# Recognition of a Paenibacillus DinB Family Protein by a Helical Minibinder

The target was a DinB family protein from Paenibacillus. Its binding site spanned several helices and their adjoining loops, mixing nonpolar patches with polar side chains. Every structure and binding effect described here came from computation, and none was measured.

Target sequence: MNDLLFGETFLRISLHRMCDLYFLKLSEAFKPLNKEQLWVEQYPGSNSVGGIVMHVTEHIHRNCLRLTEQEHLLGQDFHNFFPNSNFTPEQLLDQLEQQLKSWKQLIIRYINNPNDFNMEDVHHIYHLVEHTSYHLAQVIDRIQGITGIKFEFCKQGLNEKFLRDQIEASLIK

Starting minibinder, 77 residues: SSSSGMSNDEKFYMYILKMQVSTLIIELRMKIGSDDPELKKLMDEFKSLVKNGGSLDEFQSLKAELQAFLEEVDAAQ

Predicted structure:
Amino acid sequence: MNDLLFGETFLRISLHRMCDLYFLKLSEAFKPLNKEQLWVEQYPGSNSVGGIVMHVTEHIHRNCLRLTEQEHLLGQDFHNFFPNSNFTPEQLLDQLEQQLKSWKQLIIRYINNPNDFNMEDVHHIYHLVEHTSYHLAQVIDRIQGITGIKFEFCKQGLNEKFLRDQIEASLIK
Amino acid sequence: SSSSGMSNDEKFYMYILKMQVSTLIIELRMKIGSDDPELKKLMDEFKSLVKNGGSLDEFQSLKAELQAFLEEVDAAQ
Repeated sequence: MNDLLFGETFLRISLHRMCDLYFLKLSEAFKPLNKEQLWVEQYPGSNSVGGIVMHVTEHIHRNCLRLTEQEHLLGQDFHNFFPNSNFTPEQLLDQLEQQLKSWKQLIIRYINNPNDFNMEDVHHIYHLVEHTSYHLAQVIDRIQGITGIKFEFCKQGLNEKFLRDQIEASLIK
Repeated sequence: SSSSGMSNDEKFYMYILKMQVSTLIIELRMKIGSDDPELKKLMDEFKSLVKNGGSLDEFQSLKAELQAFLEEVDAAQ
């Protein structure tokens, strides 16, 4: 068994899901959204789309902190972190993208230095990818409800084939 | 205290600012390593401000120092 190939494959799957598939879907979903719609609570006590996206942004940042041994610097309760703000959709996507760029560079470092990558990191990265997918589905559904627009990601090429093509193009066999 | 508490918008801007400072530190660590003496000094300053409840101005000043340092690092590459 080639453990380095499996480790690299896991890291590339995680990278392309977060940075290429999930981010592109979210960016597309944000296009029809205005600032008021971004922060509206659809029912009393619900989290806004903006709050959910900042929750994901915080999780990415926490992942970066864990991967650099600095996991405690922000000091808020992640479980309940769904903030409200006056940010535009563009400003909010910019914050998410900044965190994804930092996270991406850390993943690339592990791809290039696989022996620095440990099993605790596997748990943290897997949790991030799973958690982001969960909230992406939640956000997309809420945006469709708010705007009345139905997204056709599979027909637009944002699908599992696209993901596999990105991963296979980056692997050496 | 309730008489001098930060507004929600101010708390959010403080949160974003801290995240931006932390992100600049991460980027510098990746480019020059964690043992650089100037980076260690700035990281220790950040940790102290977080622990002791630094002001908006203090975090903004630290962000500016880190941005300038990153520009110097990028120019040297």

The binder's first helix supplied most of the interface. Its Phe12 and Tyr15 lay against target Met54 and nearby loop residues, its Met19 and Ser22 met target His61, and its Ile26 and Arg29 reached target Cys64 and Thr68, respectively. The second helix rested on target Leu73. Each step altered the incumbent, the best design so far, and was judged against it.

## The two ends of the first helix

In step 1, the F12L/K18R/F46P change was predicted to hurt binding greatly. Binder Phe12 had nestled among target Met54, Pro83, Ser85 and Phe87, whereas leucine reached only Pro83 and Ser85. Binder Arg18 merely grazed the target. Pro46 still met target Leu73, but proline lacks a backbone amide hydrogen and may have disrupted the second helix, so the loss could not be assigned to leucine alone.

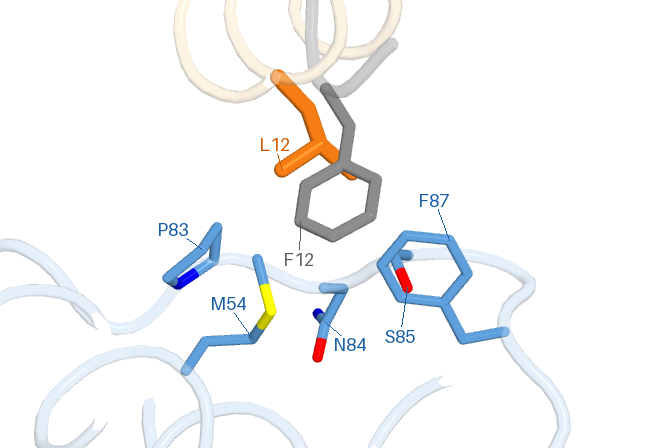
F12L beside target Met54, Pro83, Ser85 and Phe87, with the old side chain gray, the new one orange and target residues blue. These views use one predicted model apiece and draw its polar contacts as dashes; some don't hold up in repeat predictions, and the text doesn't count them.

Step 2, I26M/R29G, improved predicted affinity for the target. Binder Ile26 had touched only target Cys64, while the longer, more flexible methionine also reached Leu65 and Thr68. Glycine gave up the arginine's hydrogen bond to the target Thr68 backbone and its contact with Gln70, but binder Ser22 and Ile25 settled against target Leu73. Broader packing plausibly outweighed the lost bond, although neither change was tested alone. Both were carried forward.

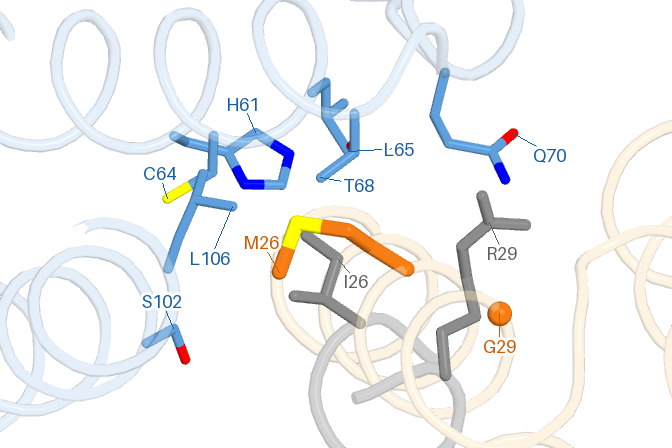
I26M/R29G with target Cys64, Leu65, Thr68 and Gln70.

With Y15V/I16S/M30N in step 3, the modelled association deteriorated sharply. Binder Tyr15 had hydrogen-bonded to target Glu58 and lain against Met54, Gln76 and Phe81. Binder Ile16 had met target Gln95, and binder Met30 had met target Thr68, Leu106 and Arg109. The variant could not be placed reliably, so its contacts were unknown; shrinking three side chains on the binding helix probably removed too much nonpolar surface.

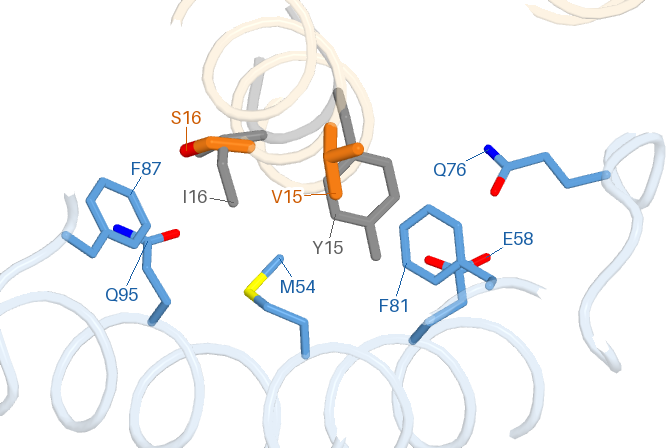
Y15V/I16S with target Met54, Glu58, Phe81 and Gln95.

## The aromatic patch around target Met54

The F12Y/F46H change of step 4 was computed to hurt binding severely. Binder Tyr12 kept target Met54 and Phe87 but lost Pro83 and Ser85, and the hydrogen bond from binder Asn8 to the target Asn84 backbone disappeared. The added hydroxyl may have fitted poorly beside this loop. Binder His46 still touched target Leu73, though with a more polar ring.

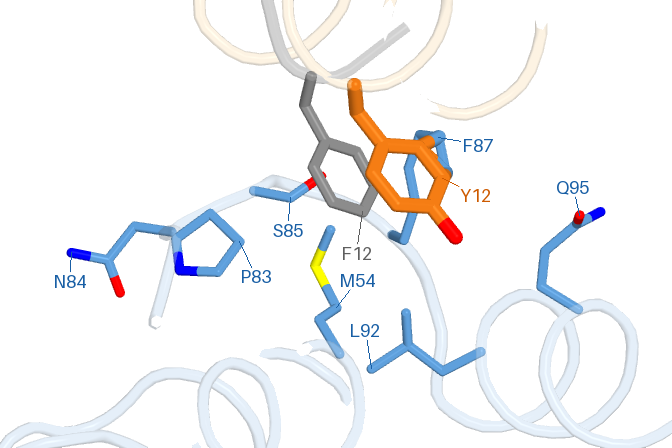
F12Y among target Met54, Pro83, Asn84, Ser85 and Phe87.

Step 5, Y15H/E71A, left predicted affinity about as it was, and the incumbent stayed. Binder His15 preserved the hydrogen bond to target Glu58 and the packing against Gln76 and Phe81, losing Met54 but adding a hydrogen bond to Gln76. A smaller ring able to form hydrogen bonds thus appeared adequate here. Binder position 71, in the third helix, made no lasting target contact in either form.

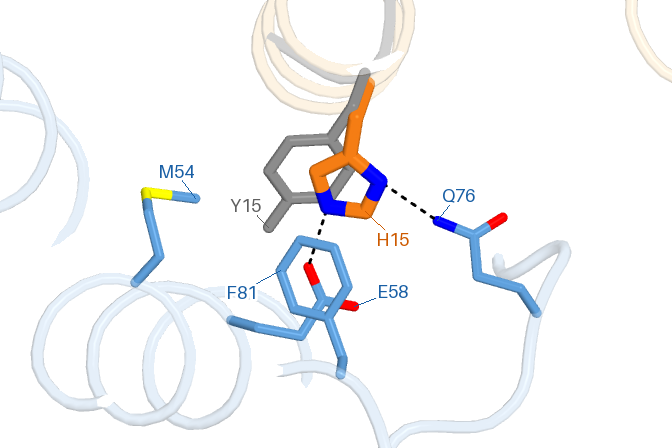
Y15H beside target Met54, Glu58, Gln76 and Phe81.

With F12V/Q20K/M43F in step 6, the predicted association became far weaker. In the incumbent, Phe12 had occupied the patch beside target Met54, Gln20 had hydrogen-bonded to target Gln98, and Met43 had leaned on target His72. No dependable arrangement emerged for the variant. Valine was perhaps too short to replace the ring, but the other changes could also have contributed.

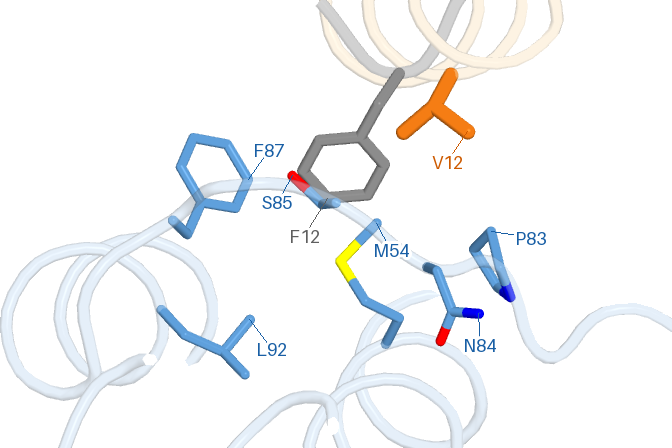
F12V with target Met54, Pro83, Ser85 and Phe87.

In step 7, the F12W/M26I/M43E change greatly impaired modelled binding. Tryptophan retained all the partners of binder Phe12 and added target Phe81, yet binder Asn8 lost its bond to target Asn84, possibly displaced by the extra bulk. Binder Ile26 fell short of target Thr68, and Glu43 only brushed the target His72 on which methionine had rested. Wider contact at one position did not ensure a better interface.

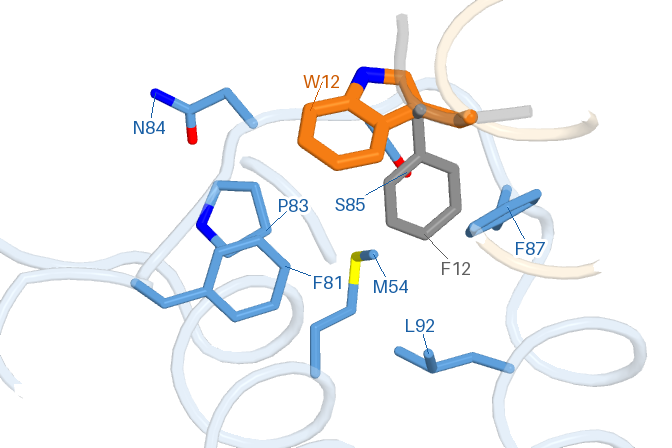
F12W among target Met54, Phe81, Pro83 and Phe87.

## The edge at target Glu69 and the center at His61

Step 8, M30L/S34R/L70M, raised predicted affinity. Ser34, in a binder loop, had scarcely reached target Gln70. Arginine lay against that residue, formed a salt bridge with target Glu69 and hydrogen-bonded to its backbone. Binder Leu30 kept packing against target Thr68 and Arg109 but lost Leu106 and the backbone hydrogen bond to Arg109, while binder position 70 stayed outside the interface. The new charge pair was the likeliest source of the gain, though it was not isolated. All three changes entered the incumbent.

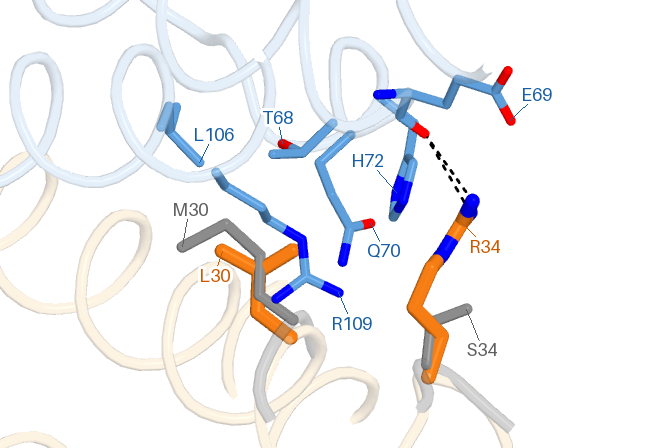
M30L/S34R with target Thr68, Glu69, Gln70 and Arg109.

With S22Q/E27R/K47D in step 9, the computed association worsened greatly. Binder Gln22 kept the hydrogen bond to target His61 and added one to the Leu73 backbone. However, binder Arg27 only rested on target Ser102, where glutamate had made a hydrogen bond, and the short Asp47 lost the lysine's bond and packing with target His72. Both charge reversals removed polar links, which may have outweighed anything glutamine offered.

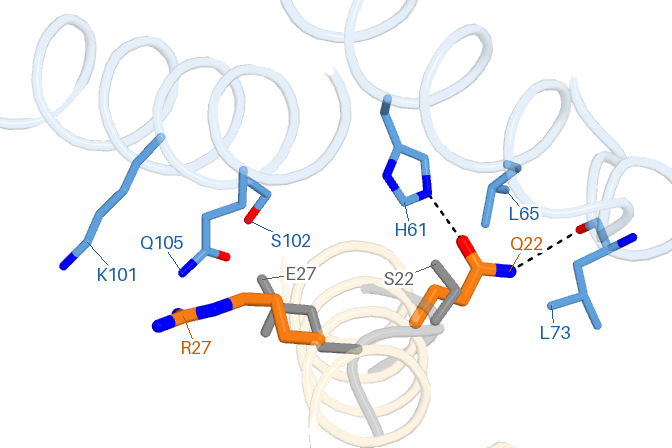
S22Q/E27R beside target His61, Leu73 and Ser102.

## The target loop around Phe81 and Phe87

The F12L/M19F change of step 10 was predicted to damage binding heavily. Binder Met19 had lain among target Thr57, His61 and Gln99, where a rigid ring might not fit as a flexible chain did, and leucine removed the binder's aromatic ring beside target Phe87. The variant's placement was too uncertain to check either explanation.

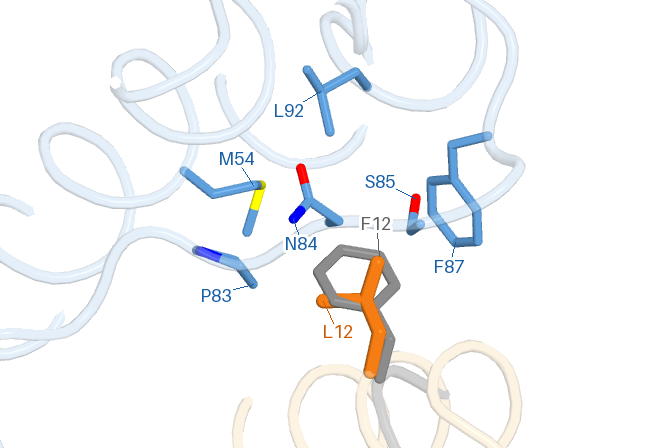
F12L, laid onto the earlier design's pose, with target Met54, Pro83 and Phe87.

Step 11, F12L/Y15F, lowered expected affinity steeply. Binder Leu12 this time kept target Met54 and Phe87, exchanging Pro83 and Ser85 for Trp39 and Phe82. Binder Phe15, lacking a hydroxyl, could not hydrogen-bond to target Glu58, and it moved from Gln76 and Phe81 to Phe78. The distant salt bridge of binder Arg34 also vanished. Even these conservative changes appeared to rearrange the interface.

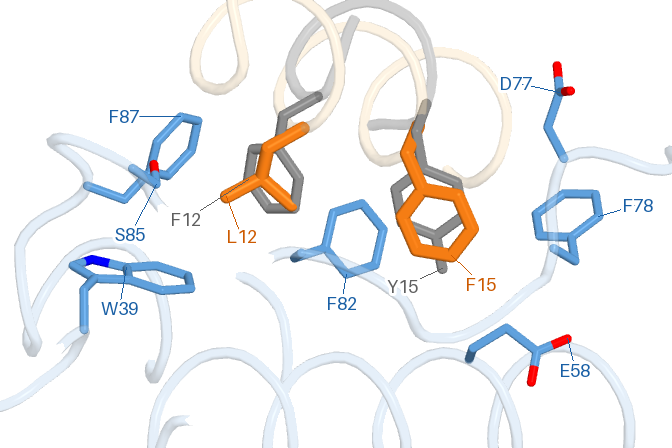
F12L/Y15F with target Trp39, Glu58, Phe78, Phe82 and Phe87.

## The target surface from His61 to Leu73

With M26Q/R34A in step 12, the modelled association declined severely. Binder Gln26 kept target Leu65 and Thr68 and hydrogen-bonded to Ser102, but lost the methionine's contact with Leu106. Binder Ala34 surrendered both links to target Glu69. Placing an amide on a largely nonpolar patch and removing a salt bridge could each have been costly.

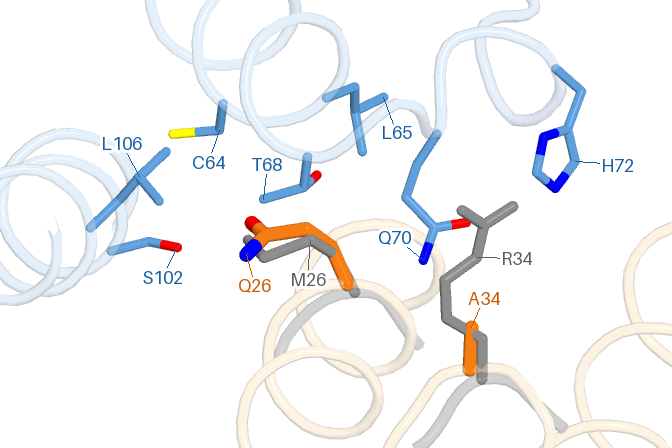
M26Q/R34A with target Leu65, Thr68, Gln70, Ser102 and Leu106.

In step 13, the S22D/R34N change hurt predicted binding. Binder Asp22 still hydrogen-bonded to target His61, but neither it nor binder Ile25 retained contact with target Leu73. Binder Asn34, shorter than arginine and uncharged, lost target Glu69 and hardly reached Gln70. Either set of losses might have accounted for the decline.

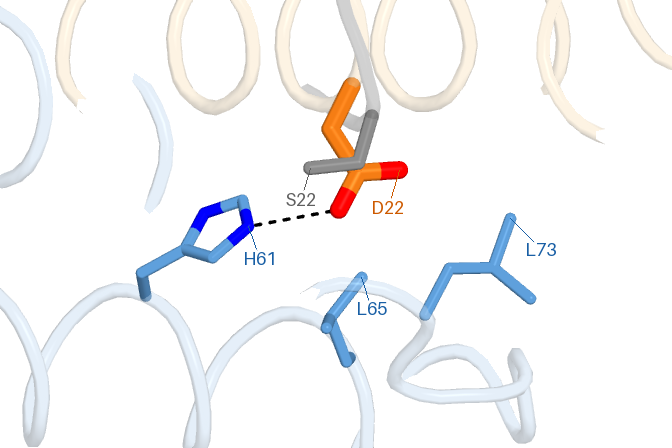
S22D beside target His61, Leu65 and Leu73.

Step 14, T23S/R34Y, weakened computed affinity. Binder Ser23 preserved the threonine's hydrogen bonds to target His61 and Gln99. Binder Tyr34 still lay against target Gln70 but made neither link to Glu69. This suggested that arginine's charge and hydrogen bonding mattered beyond its bulk, although a cost from losing the threonine methyl group could not be excluded.

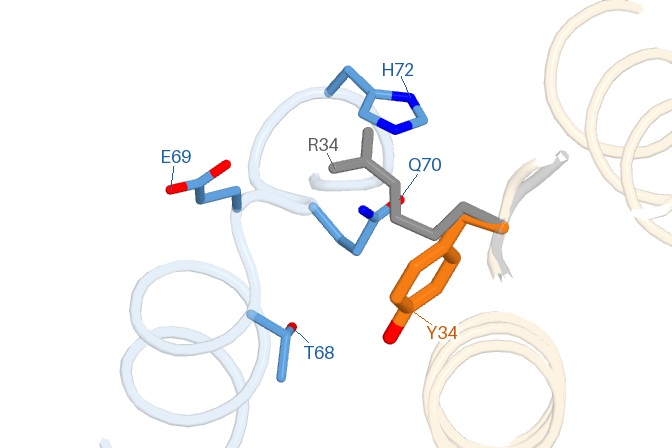
R34Y with target Thr68, Glu69, Gln70 and His72.

## The target loop from Pro83 to Asn86

With F12L/Y15F/S22A in step 15, the predicted association fell far below the incumbent's. Binder Leu12 touched all the phenylalanine's partners and target Trp39 as well, so its contacts did not explain the result. Binder Phe15, Ala22 and Asn8 lacked the earlier hydrogen bonds to target Glu58, His61 and Asn84, respectively. New bonds from binder Asp9 to target Ser85 and the Asn86 backbone apparently did not compensate.

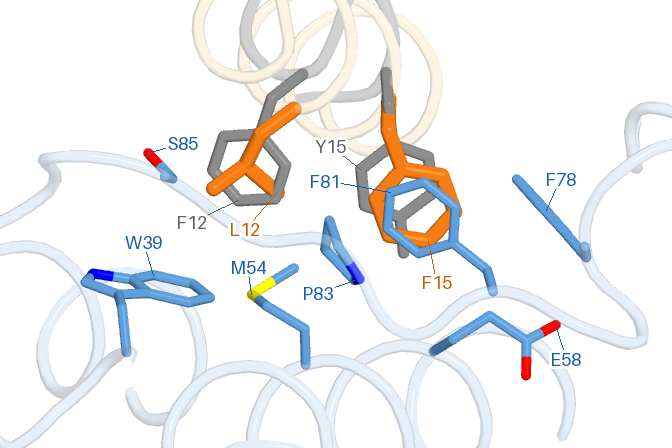
F12L/Y15F among target Trp39, Met54, Glu58, Phe78 and Phe81.

The F12L/F46M change of step 16 was computed to weaken binding greatly. Binder Leu12 retained only target Ser85, while binder Met46 still met target Leu73. The hydrogen bonds from binder Asn8 to target Asn84 and from binder Ser22 to target His61 were lost. Leucine's shifting partners across variants suggested that it seated the helix less definitely than phenylalanine.

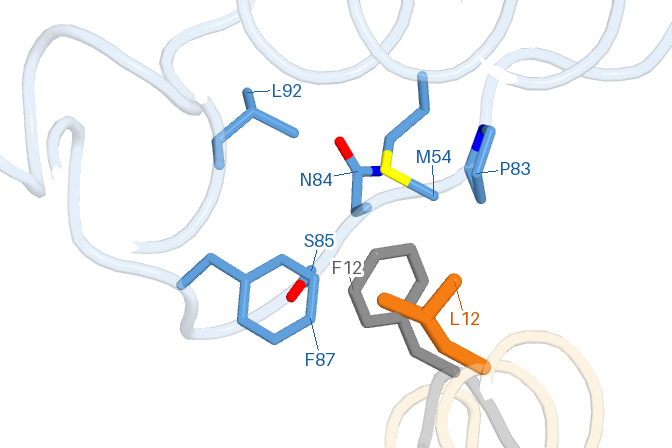
F12L beside target Met54, Asn84, Ser85 and Phe87.

## The interface as a whole

The best design was the incumbent from step 8, carrying I26M/R29G/M30L/S34R/L70M. Its predicted binding was far better than that of the starting design, and its interface was modelled with confidence.

Final sequence: SSSSGMSNDEKFYMYILKMQVSTLIMELGLKIGRDDPELKKLMDEFKSLVKNGGSLDEFQSLKAELQAFMEEVDAAQ

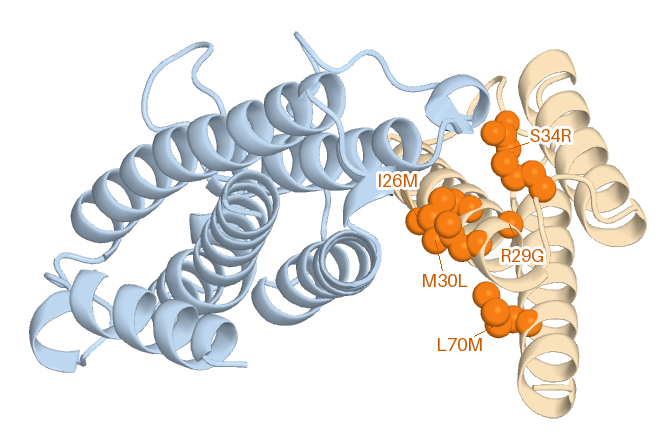
The final complex, with the target pale blue, the binder pale orange and side chains that differ from the start as orange spheres.

The predictions favored a binder helix anchored by phenylalanine at position 12, against target Met54, Pro83, Ser85 and Phe87. Every variant replacing it, whether with a smaller, larger or more polar residue, fared far worse, although each carried other changes. At binder position 15 they favored a ring able to hydrogen-bond to target Glu58, either tyrosine or histidine. In the center, the best design kept flexible Met19 and small, hydroxyl-bearing Ser22 and Thr23 around target His61, with Met43, Phe46 and Lys47 of its second helix covering target His72 and Leu73.

At the far end, the predictions favored a long nonpolar side chain at binder position 26, against target Leu65 and Thr68, and arginine at binder position 34, paired with target Glu69. On the evidence of combined changes, they argued against replacing binder Phe12 or Arg34, removing hydrogen bonding at position 15, reversing the charges at positions 27 and 47, and putting proline in the second helix.